# Antibody mutants against an Arsenicicoccus MOSC domain-containing protein

Target, a MOSC domain-containing protein from Arsenicicoccus: MATSVAPAWTLTGINVYPVKGEPGRSLRQAVLTDSGLVGDRAKKRPLLVATSRQADGDLRANLVVDMTDEELDGLQGQELRIGDVVVRLGARPSACDGLYAETVQGGDVLVGDRARVVRCCASF

Starting antibody Fv: VH: QVQLVQSGAEVKKPGASVKVSCKASGYTFTSYSINWMRQAPGQGLEWMGWIIIVFRYPKYADKFQGRVTFTLDTSISTAYMELSRLRSDDTAVYYCARNKGGSVLIPAYWGQGTLVTVSS VL: DVVMTQSPLSLPVTLGQPASISCRSSQSLDSYYGDINLHWYLQKPGQSPQLLIYKVSNRASGVPDRFSGSGSGTDFTLKISRVEAEDVGVYYCMQGTDLRATFGQGTKLEIK

Here is the predicted structure of the unmutated complex.
């Protein structure tokens, strides 16, 4: 299926955490690679996606979207397009909110980018 | 005005290395990326990679992985491209270019080019 | 890697006449992902390349409106509505998908 007409959300935050345990850095724009956001420290699960509510606390989220928690949870296993990038939403972390994600297509992301579900019309 | 000034022409023997400099002015150096391209005589353009300056994070084209290194001296707003184990088919004009803001991979402001000749 | 194929490779034109350059990609640059990262450059004789069109159809600063770009999927076109002497040079398309770039082989535009 081509571009979805389902609800579209907005990327409201981009954060990197260069050093474990230290304060993060909020970015207006960033580059997403197969290894996560450029500027983030290396991690086994390199990308955490969260809602604005989840990110309001101490959660160290990389990409913040203006979904409800229920909307984000309902997208597990789906691909989310944000600006020029595509991520596949995966497992919940055992100890915190959000969904891990992996990069399907790298590129630039900017705060304010439209995020929406990608519905593939052919086998991948 | 955005300006990128590259180092002068070089003649090298096969097996040597070359390091081309790209000095930036007219903008905040760390706020953008630099792309590197080359163009063999009479041939088309070839992308070599980019570097995001603030994070010192390079991406290299697969063809050059293992032979090219991008480095920086931010105190003098200068980017460098070093290509090792030179071959005669590395003879080319090498270009640096600053990206268009918001997009790492749209080379928009180009240096004047540096001719590197590799001959025995 | 995405291979970009331009046609024609040589384009002699009469001053004042339109010109059209085609660029084809080996795989779709479309549409699931928003903007299409397909760009056009002009390299005038003895000069560095200059950005003409970015993301298919957006003219770079200072580029005359006689230049336009269009396309989707695998097929992209640069058009010059009325060729002027200053338009002589080699035109390249470039794709920038997935943080990697490839250029087409170039189209040399020259005046008949």
């Amino acid at each position: 299926m081509a571009t979805s007409v389902a609800p579209a959300w907005t990327l409201t935050g981009i954060n990197v955490y260069p050093v474990k345990g230290e304060p993060g850095r909020s970015l207006r724009q960033a580059v997403l690679t197969d290894s996560g956001l450029v500027g983030d420290r290396a991690k086994k699960r390199p990308l955490l996606v969260a809602t604005s509510r989840q990110a309001d606390g101490d959660l160290r989220a990389n990409l913040v979207v203006d979904m409800t928690d229920e909307e984000l949870d309902g997208l597990q296993g789906q691909e989310l397009r944000i600006g020029d990038v595509v991520v596949r939403l995966g497992a919940r972390p055992s100890a915190c909110d959000g969904l891990y994600a992996e990069t399907v297509q790298g590129g630039d992301v900017l705060v304010g980018d439209r995020a929406r579900v990608v519905r593939c019309c052919a086998s991948f | 005005q955005v300006q990128l000034v590259q180092s002068g022409a070089e003649v090298k023997k096969p097996g040597a290395s070359v390091k081309v400099s790209c000095k930036a002015s007219g903008y905040t150096f760390t706020s953008y990326s630099i792309n590197w391209m080359r163009q063999a005589p009479g041939q088309g353009l070839e992308w070599m990679g980019w570097i995001i300056i603030v994070f010192r994070y390079p991406k290299y084209a697969d063809k050059f992985q293992g032979r090219v290194t991008f480095t920086l001296d931010t105190s003098i707003s200068t980017a460098y491209m070093e290509l090792s184990r030179l071959r005669s088919d590395d003879t080319a004009v090498y270009y640096c270019a600053r990206n268009k803001g918001g997009s790492v991979l749209i080379p928009a402001y180009w240096g004047q080019g540096t001719l590197v000749t590799v001959s025995s | 890697d995405v291979v970009m194929t331009q046609s024609p490779l040589s384009l002699p034109v009469t001053l004042g006449q339109p010109a059209s350059i085609s660029c084809r990609s080996s795989q779709s640059l479309d549409s699931y992902y928003g903007d299409i990262n397909l760009h056009w450059y002009l390299q005038k004789p003895g000069q560095s390349p200059q950005l003409l069109i970015y993301k298919v159809s957006n003219r770079a600063s200072g580029v005359p409106d006689r230049f336009s770009g269009s396309g989707s999927g695998t097929d992209f076109t640069l058009k010059i509505s009325r060729v002027e002497a200053e338009d002589v040079g080699v035109y390249y398309c470039m794709q920038g998908t997935d943080l990697r770039a490839t250029f087409g082989q170039g189209t040399k535009l020259e005046i008949k």

The site combined strands and loops. Heavy-chain I52, F55, Y57 and V104, with light-chain L99, covered a largely nonpolar patch around target V31, T33 and V38. CDR-L3 also met target Q105 to G107, while CDR-L1 lay near target R81, D84 and V118.

Numbering is sequential along each chain. All structures and binding effects were computed, and none was tested experimentally.

## 1. Light-chain position 34

G to Y at light-chain position 34 made predicted binding much weaker. The glycine had only grazed target R81, yet the mutant could not be placed reliably on the target. The loop may have lacked room for a ring, or needed glycine's backbone freedom.

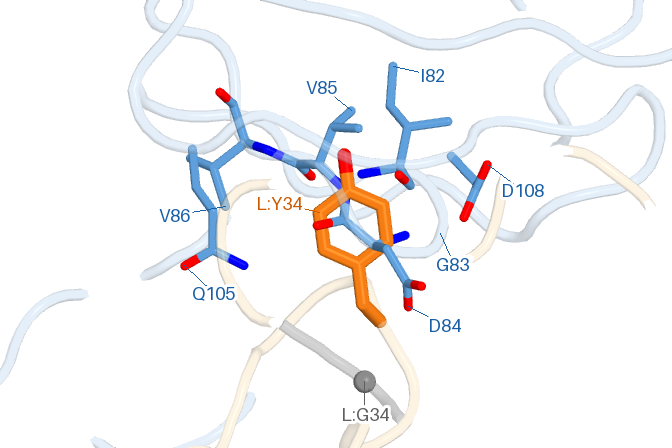
Light-chain G to Y at position 34, overlaid on the earlier pose near target D84, V86 and Q105, with the old residue gray, the new orange and the target blue. Only one of the repeated predictions is pictured each time, with dashes for its possible hydrogen bonds; some don't hold up in repeat predictions, and the text doesn't count them.

## 2. Heavy-chain position 54 and light-chain position 33

V to I at heavy-chain position 54, with Y to F at light-chain position 33, was predicted to be roughly affinity-neutral. Isoleucine, like valine, merely brushed target R25. The phenylalanine exchanged a marginal contact with target R81 for packing against target R116. These conservative mutations brought no clear gain, and the baseline stood.

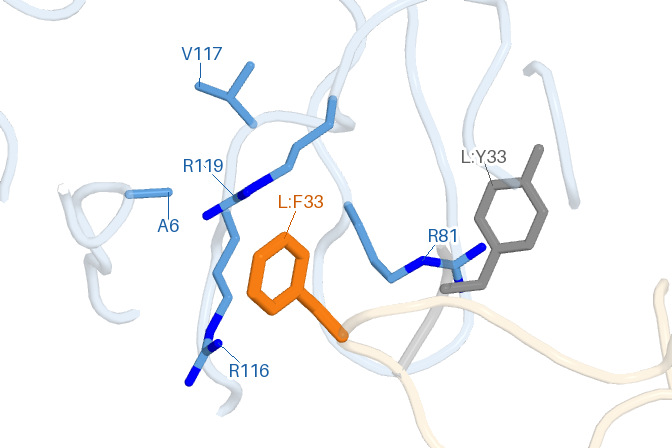
Light-chain Y to F at position 33 near target R81, R116 and R119, with the old binder overlaid on the new pose.

## 3. Light-chain position 31

With S to Y at light-chain position 31, modelled binding was better. Serine had made no consistent contact, whereas tyrosine formed a backbone hydrogen bond with target R81 and rested against target Q105. Its longer reach probably bridged a gap. This mutant became the baseline.

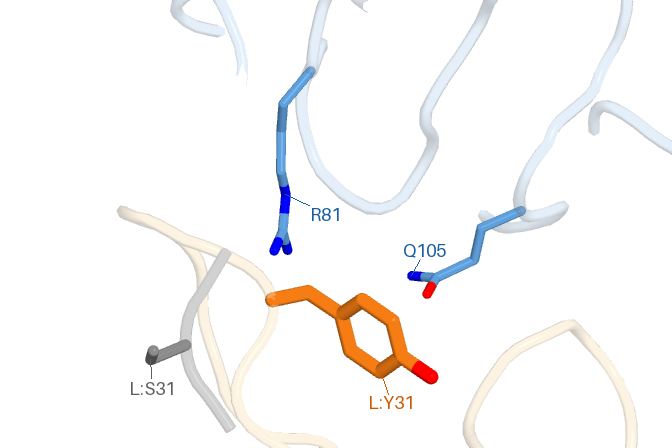
Light-chain S to Y at position 31, with target R81 and Q105.

## 4. Heavy-chain position 102 and light-chain position 98

G to Y at heavy-chain position 102, with D to L at light-chain position 98, weakened predicted binding sharply. The glycine had skimmed target Q29, D108 and L110, while the aspartate had contacted target Q105 and hydrogen-bonded to the target G106 backbone. No dependable pose emerged. Crowding by tyrosine or leucine's lack of a polar side chain could each explain this.

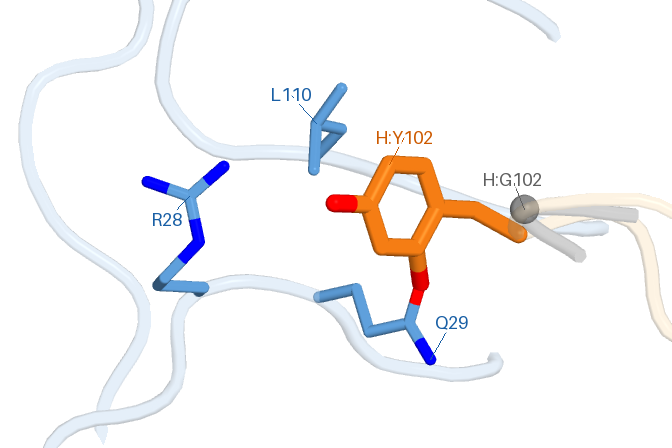
Heavy-chain G to Y at position 102, with target R28, Q29 and L110.

## 5. Light-chain position 31

Y to E at light-chain position 31 was computed to be strongly affinity-reducing. Tyrosine had engaged target R81 and Q105, and with glutamate the docking became uncertain. An acid might seem suited to that arginine, but it removed the ring and may have been repelled by target D84.

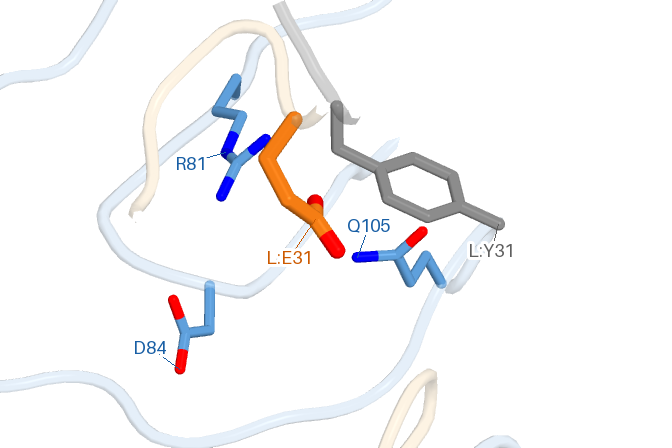
Light-chain Y to E at position 31, overlaid on the earlier pose near target R81, D84 and Q105.

## 6. Heavy-chain position 57 and light-chain position 35

With Y to R at heavy-chain position 57 and D to N at light-chain position 35, predicted binding was far worse. The tyrosine had lain against target T33 and V38, while the aspartate had only grazed target R81 and D84. The mutant had no well-defined pose. Lost aromatic packing seemed the likelier cause, although neither mutation was tried alone.

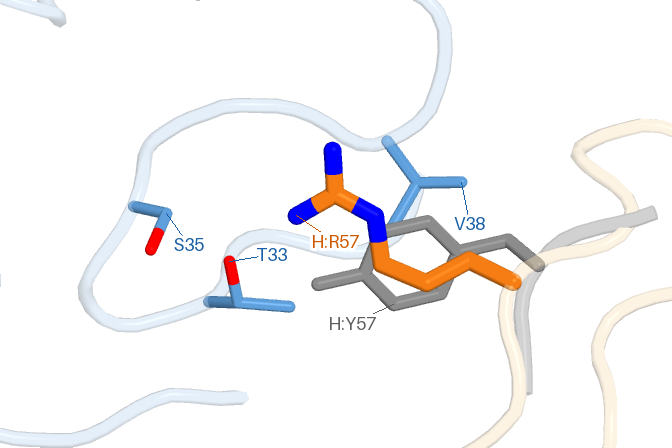
Heavy-chain Y to R at position 57, overlaid on the earlier pose near target T33, S35 and V38.

## 7. Light-chain position 99

L to N at light-chain position 99 made modelled binding much weaker. Leucine had nestled among target V31, T33, G106 and G107, and asparagine gave no convincing complex. The two are similar in size, so the likely problem was burying a polar amide where hydrocarbon had fitted.

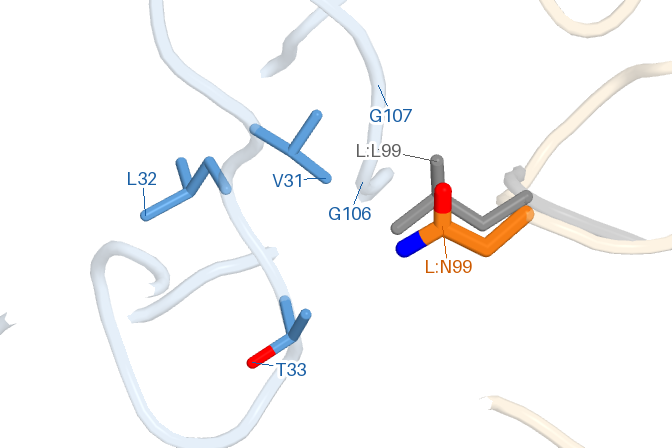
Light-chain L to N at position 99, overlaid on the earlier pose near target V31, T33, G106 and G107.

## 8. Heavy-chain position 103

S to N at heavy-chain position 103 was predicted to reduce affinity greatly. Serine had made only glancing contact with target Q29 and D108, yet the mutant could not be docked with confidence. The contacts did not explain so large a loss.

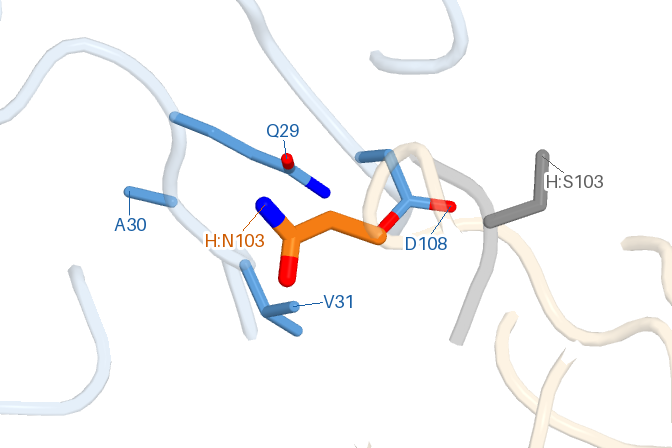
Heavy-chain S to N at position 103, overlaid on the earlier pose near target Q29, V31 and D108.

## 9. Heavy-chain position 55

With F to T at heavy-chain position 55, computed binding was far worse. The ring had covered target V38 and G39, and without it no reliable pose was found. Threonine was probably too short and polar to cover that surface.

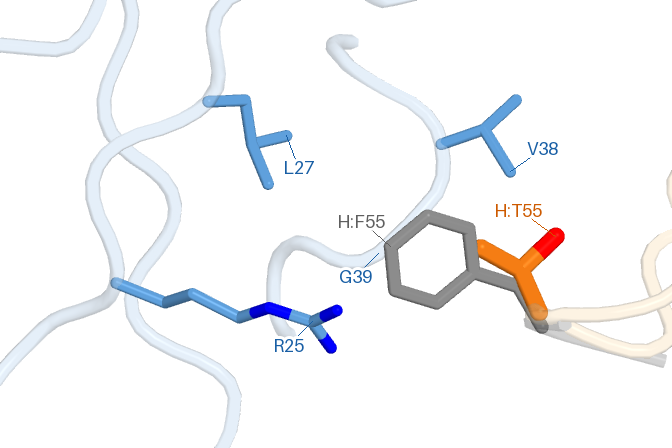
Heavy-chain F to T at position 55, overlaid on the earlier pose near target L27, V38 and G39.

## 10. Light-chain position 98

D to N at light-chain position 98 made predicted binding stronger. Asparagine kept the packing against target Q105 and the hydrogen bond to the target G106 backbone, while heavy-chain W50 gained contact with target V31. Removing the charge may have helped, since the aspartate had sat near target D34 in the starting model. The mutation joined light-chain Y31 in the baseline.

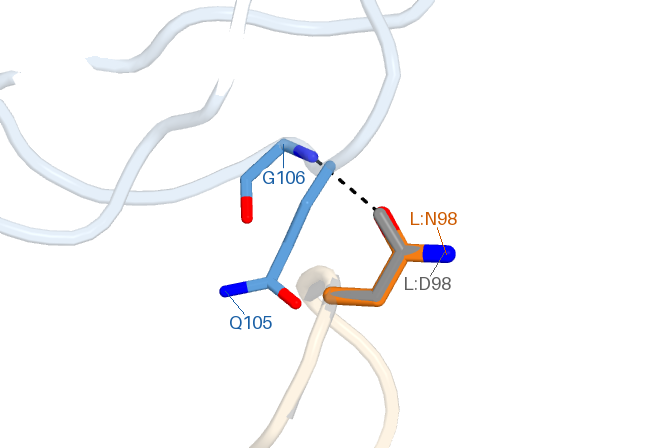
Light-chain D to N at position 98, with target Q105 and G106.

## 11. Heavy-chain position 55

F to N at heavy-chain position 55 was modelled as strongly affinity-reducing. In this baseline the ring had contacted target L27, V38 and G39. Asparagine, like threonine, left the pose unresolved, again suggesting a need for a large hydrophobic side chain.

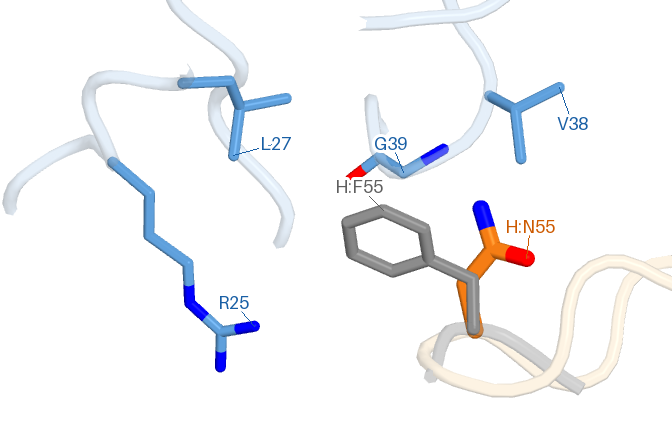
Heavy-chain F to N at position 55, overlaid on the earlier pose near target L27, V38 and G39.

## 12. Heavy-chain position 50

With W to I at heavy-chain position 50, expected binding was much poorer. Tryptophan had leaned on target V31, and isoleucine yielded no trustworthy pose. Hydrophobicity alone appeared insufficient, perhaps because the broad indole also supported neighbouring antibody loops.

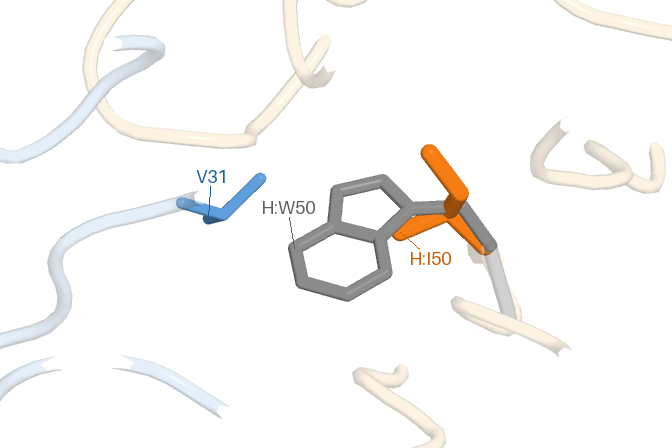
Heavy-chain W to I at position 50, overlaid on the earlier pose near target V31.

## 13. Heavy-chain position 54 and light-chain position 35

V to E at heavy-chain position 54, with D to E at light-chain position 35, made predicted binding much stronger. Where valine had made no lasting contact, heavy-chain E54 formed a salt bridge with target R25. Light-chain E35, like the aspartate, made a backbone hydrogen bond with target R81 and lay near the like-charged target D84.

Elsewhere, light-chain Y32 traded target C120 for target V104, and light-chain Y33 gained a backbone hydrogen bond with target R81. Heavy-chain W50 lost its packing against target V31, as did light-chain Y31 against target V86. The salt bridge was a plausible contributor, though neither mutation was isolated. Both entered the baseline.

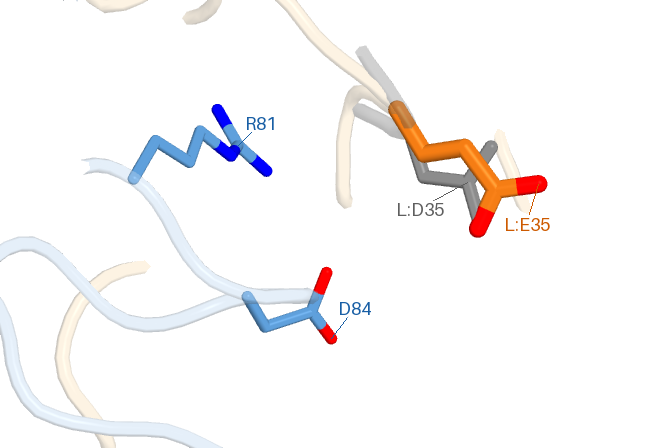
Light-chain D to E at position 35, with target R81 and D84.

## 14. Light-chain positions 30 and 37

D to N at light-chain position 30, with N to R at light-chain position 37, was predicted to be strongly affinity-reducing. Position 30 made no stable contact either way. Arginine hydrogen-bonded to the backbones of target D84 and G106, where asparagine had only brushed the former. Light-chain Y32 gained a hydrogen bond to target E79, and light-chain Y33 packed against target R81.

However, heavy-chain V104 lost its packing against target D108, light-chain E35 its bond with target R81, and light-chain N98 its packing against target Q105. The bulky arginine may have displaced more valuable contacts than it made. The baseline stood.

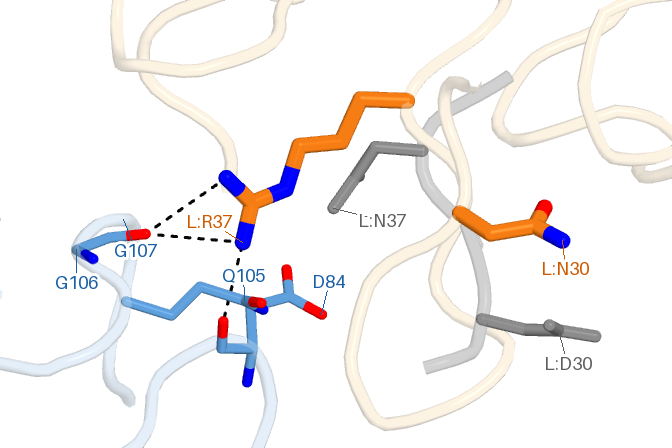
Light-chain N to R at position 37 and D to N at position 30, with target D84, Q105 and G106.

## The resulting design

Mutant 13 was best overall, with far stronger predicted binding than the start. It carried heavy-chain E54 and light-chain Y31, E35 and N98.

Final sequence: VH: QVQLVQSGAEVKKPGASVKVSCKASGYTFTSYSINWMRQAPGQGLEWMGWIIIEFRYPKYADKFQGRVTFTLDTSISTAYMELSRLRSDDTAVYYCARNKGGSVLIPAYWGQGTLVTVSS VL: DVVMTQSPLSLPVTLGQPASISCRSSQSLDYYYGEINLHWYLQKPGQSPQLLIYKVSNRASGVPDRFSGSGSGTDFTLKISRVEAEDVGVYYCMQGTNLRATFGQGTKLEIK

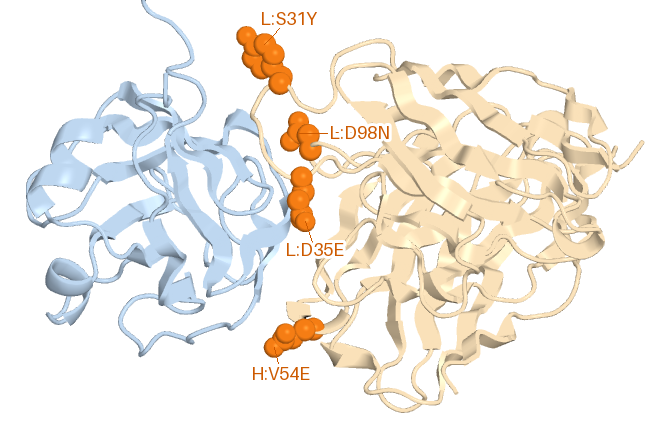
The whole final complex, with the target pale blue, the binder pale orange and side chains that differ from the start as orange spheres.

## What this target wants

The predictions favored hydrophobic cover over target V31, T33 and V38, supplied by aromatic heavy-chain F55 and Y57 and aliphatic heavy-chain I52, heavy-chain V104 and light-chain L99. They also preferred rings at heavy-chain position 50 and light-chain position 31, although neither was a main contact in the final model.

Around that core, they favored a neutral amide at light-chain position 98 facing the target G106 backbone, and the glutamates introduced together at heavy-chain position 54 and light-chain position 35, facing target R25 and R81. Light-chain Y32 and Y33 added packing, and light-chain K55 paired with target D84.

They disfavored polar replacements in the core and extra bulk at light-chain G34 or heavy-chain S103. Larger residues at heavy-chain G102 and light-chain N37 were also suspect, though tried only in double mutants.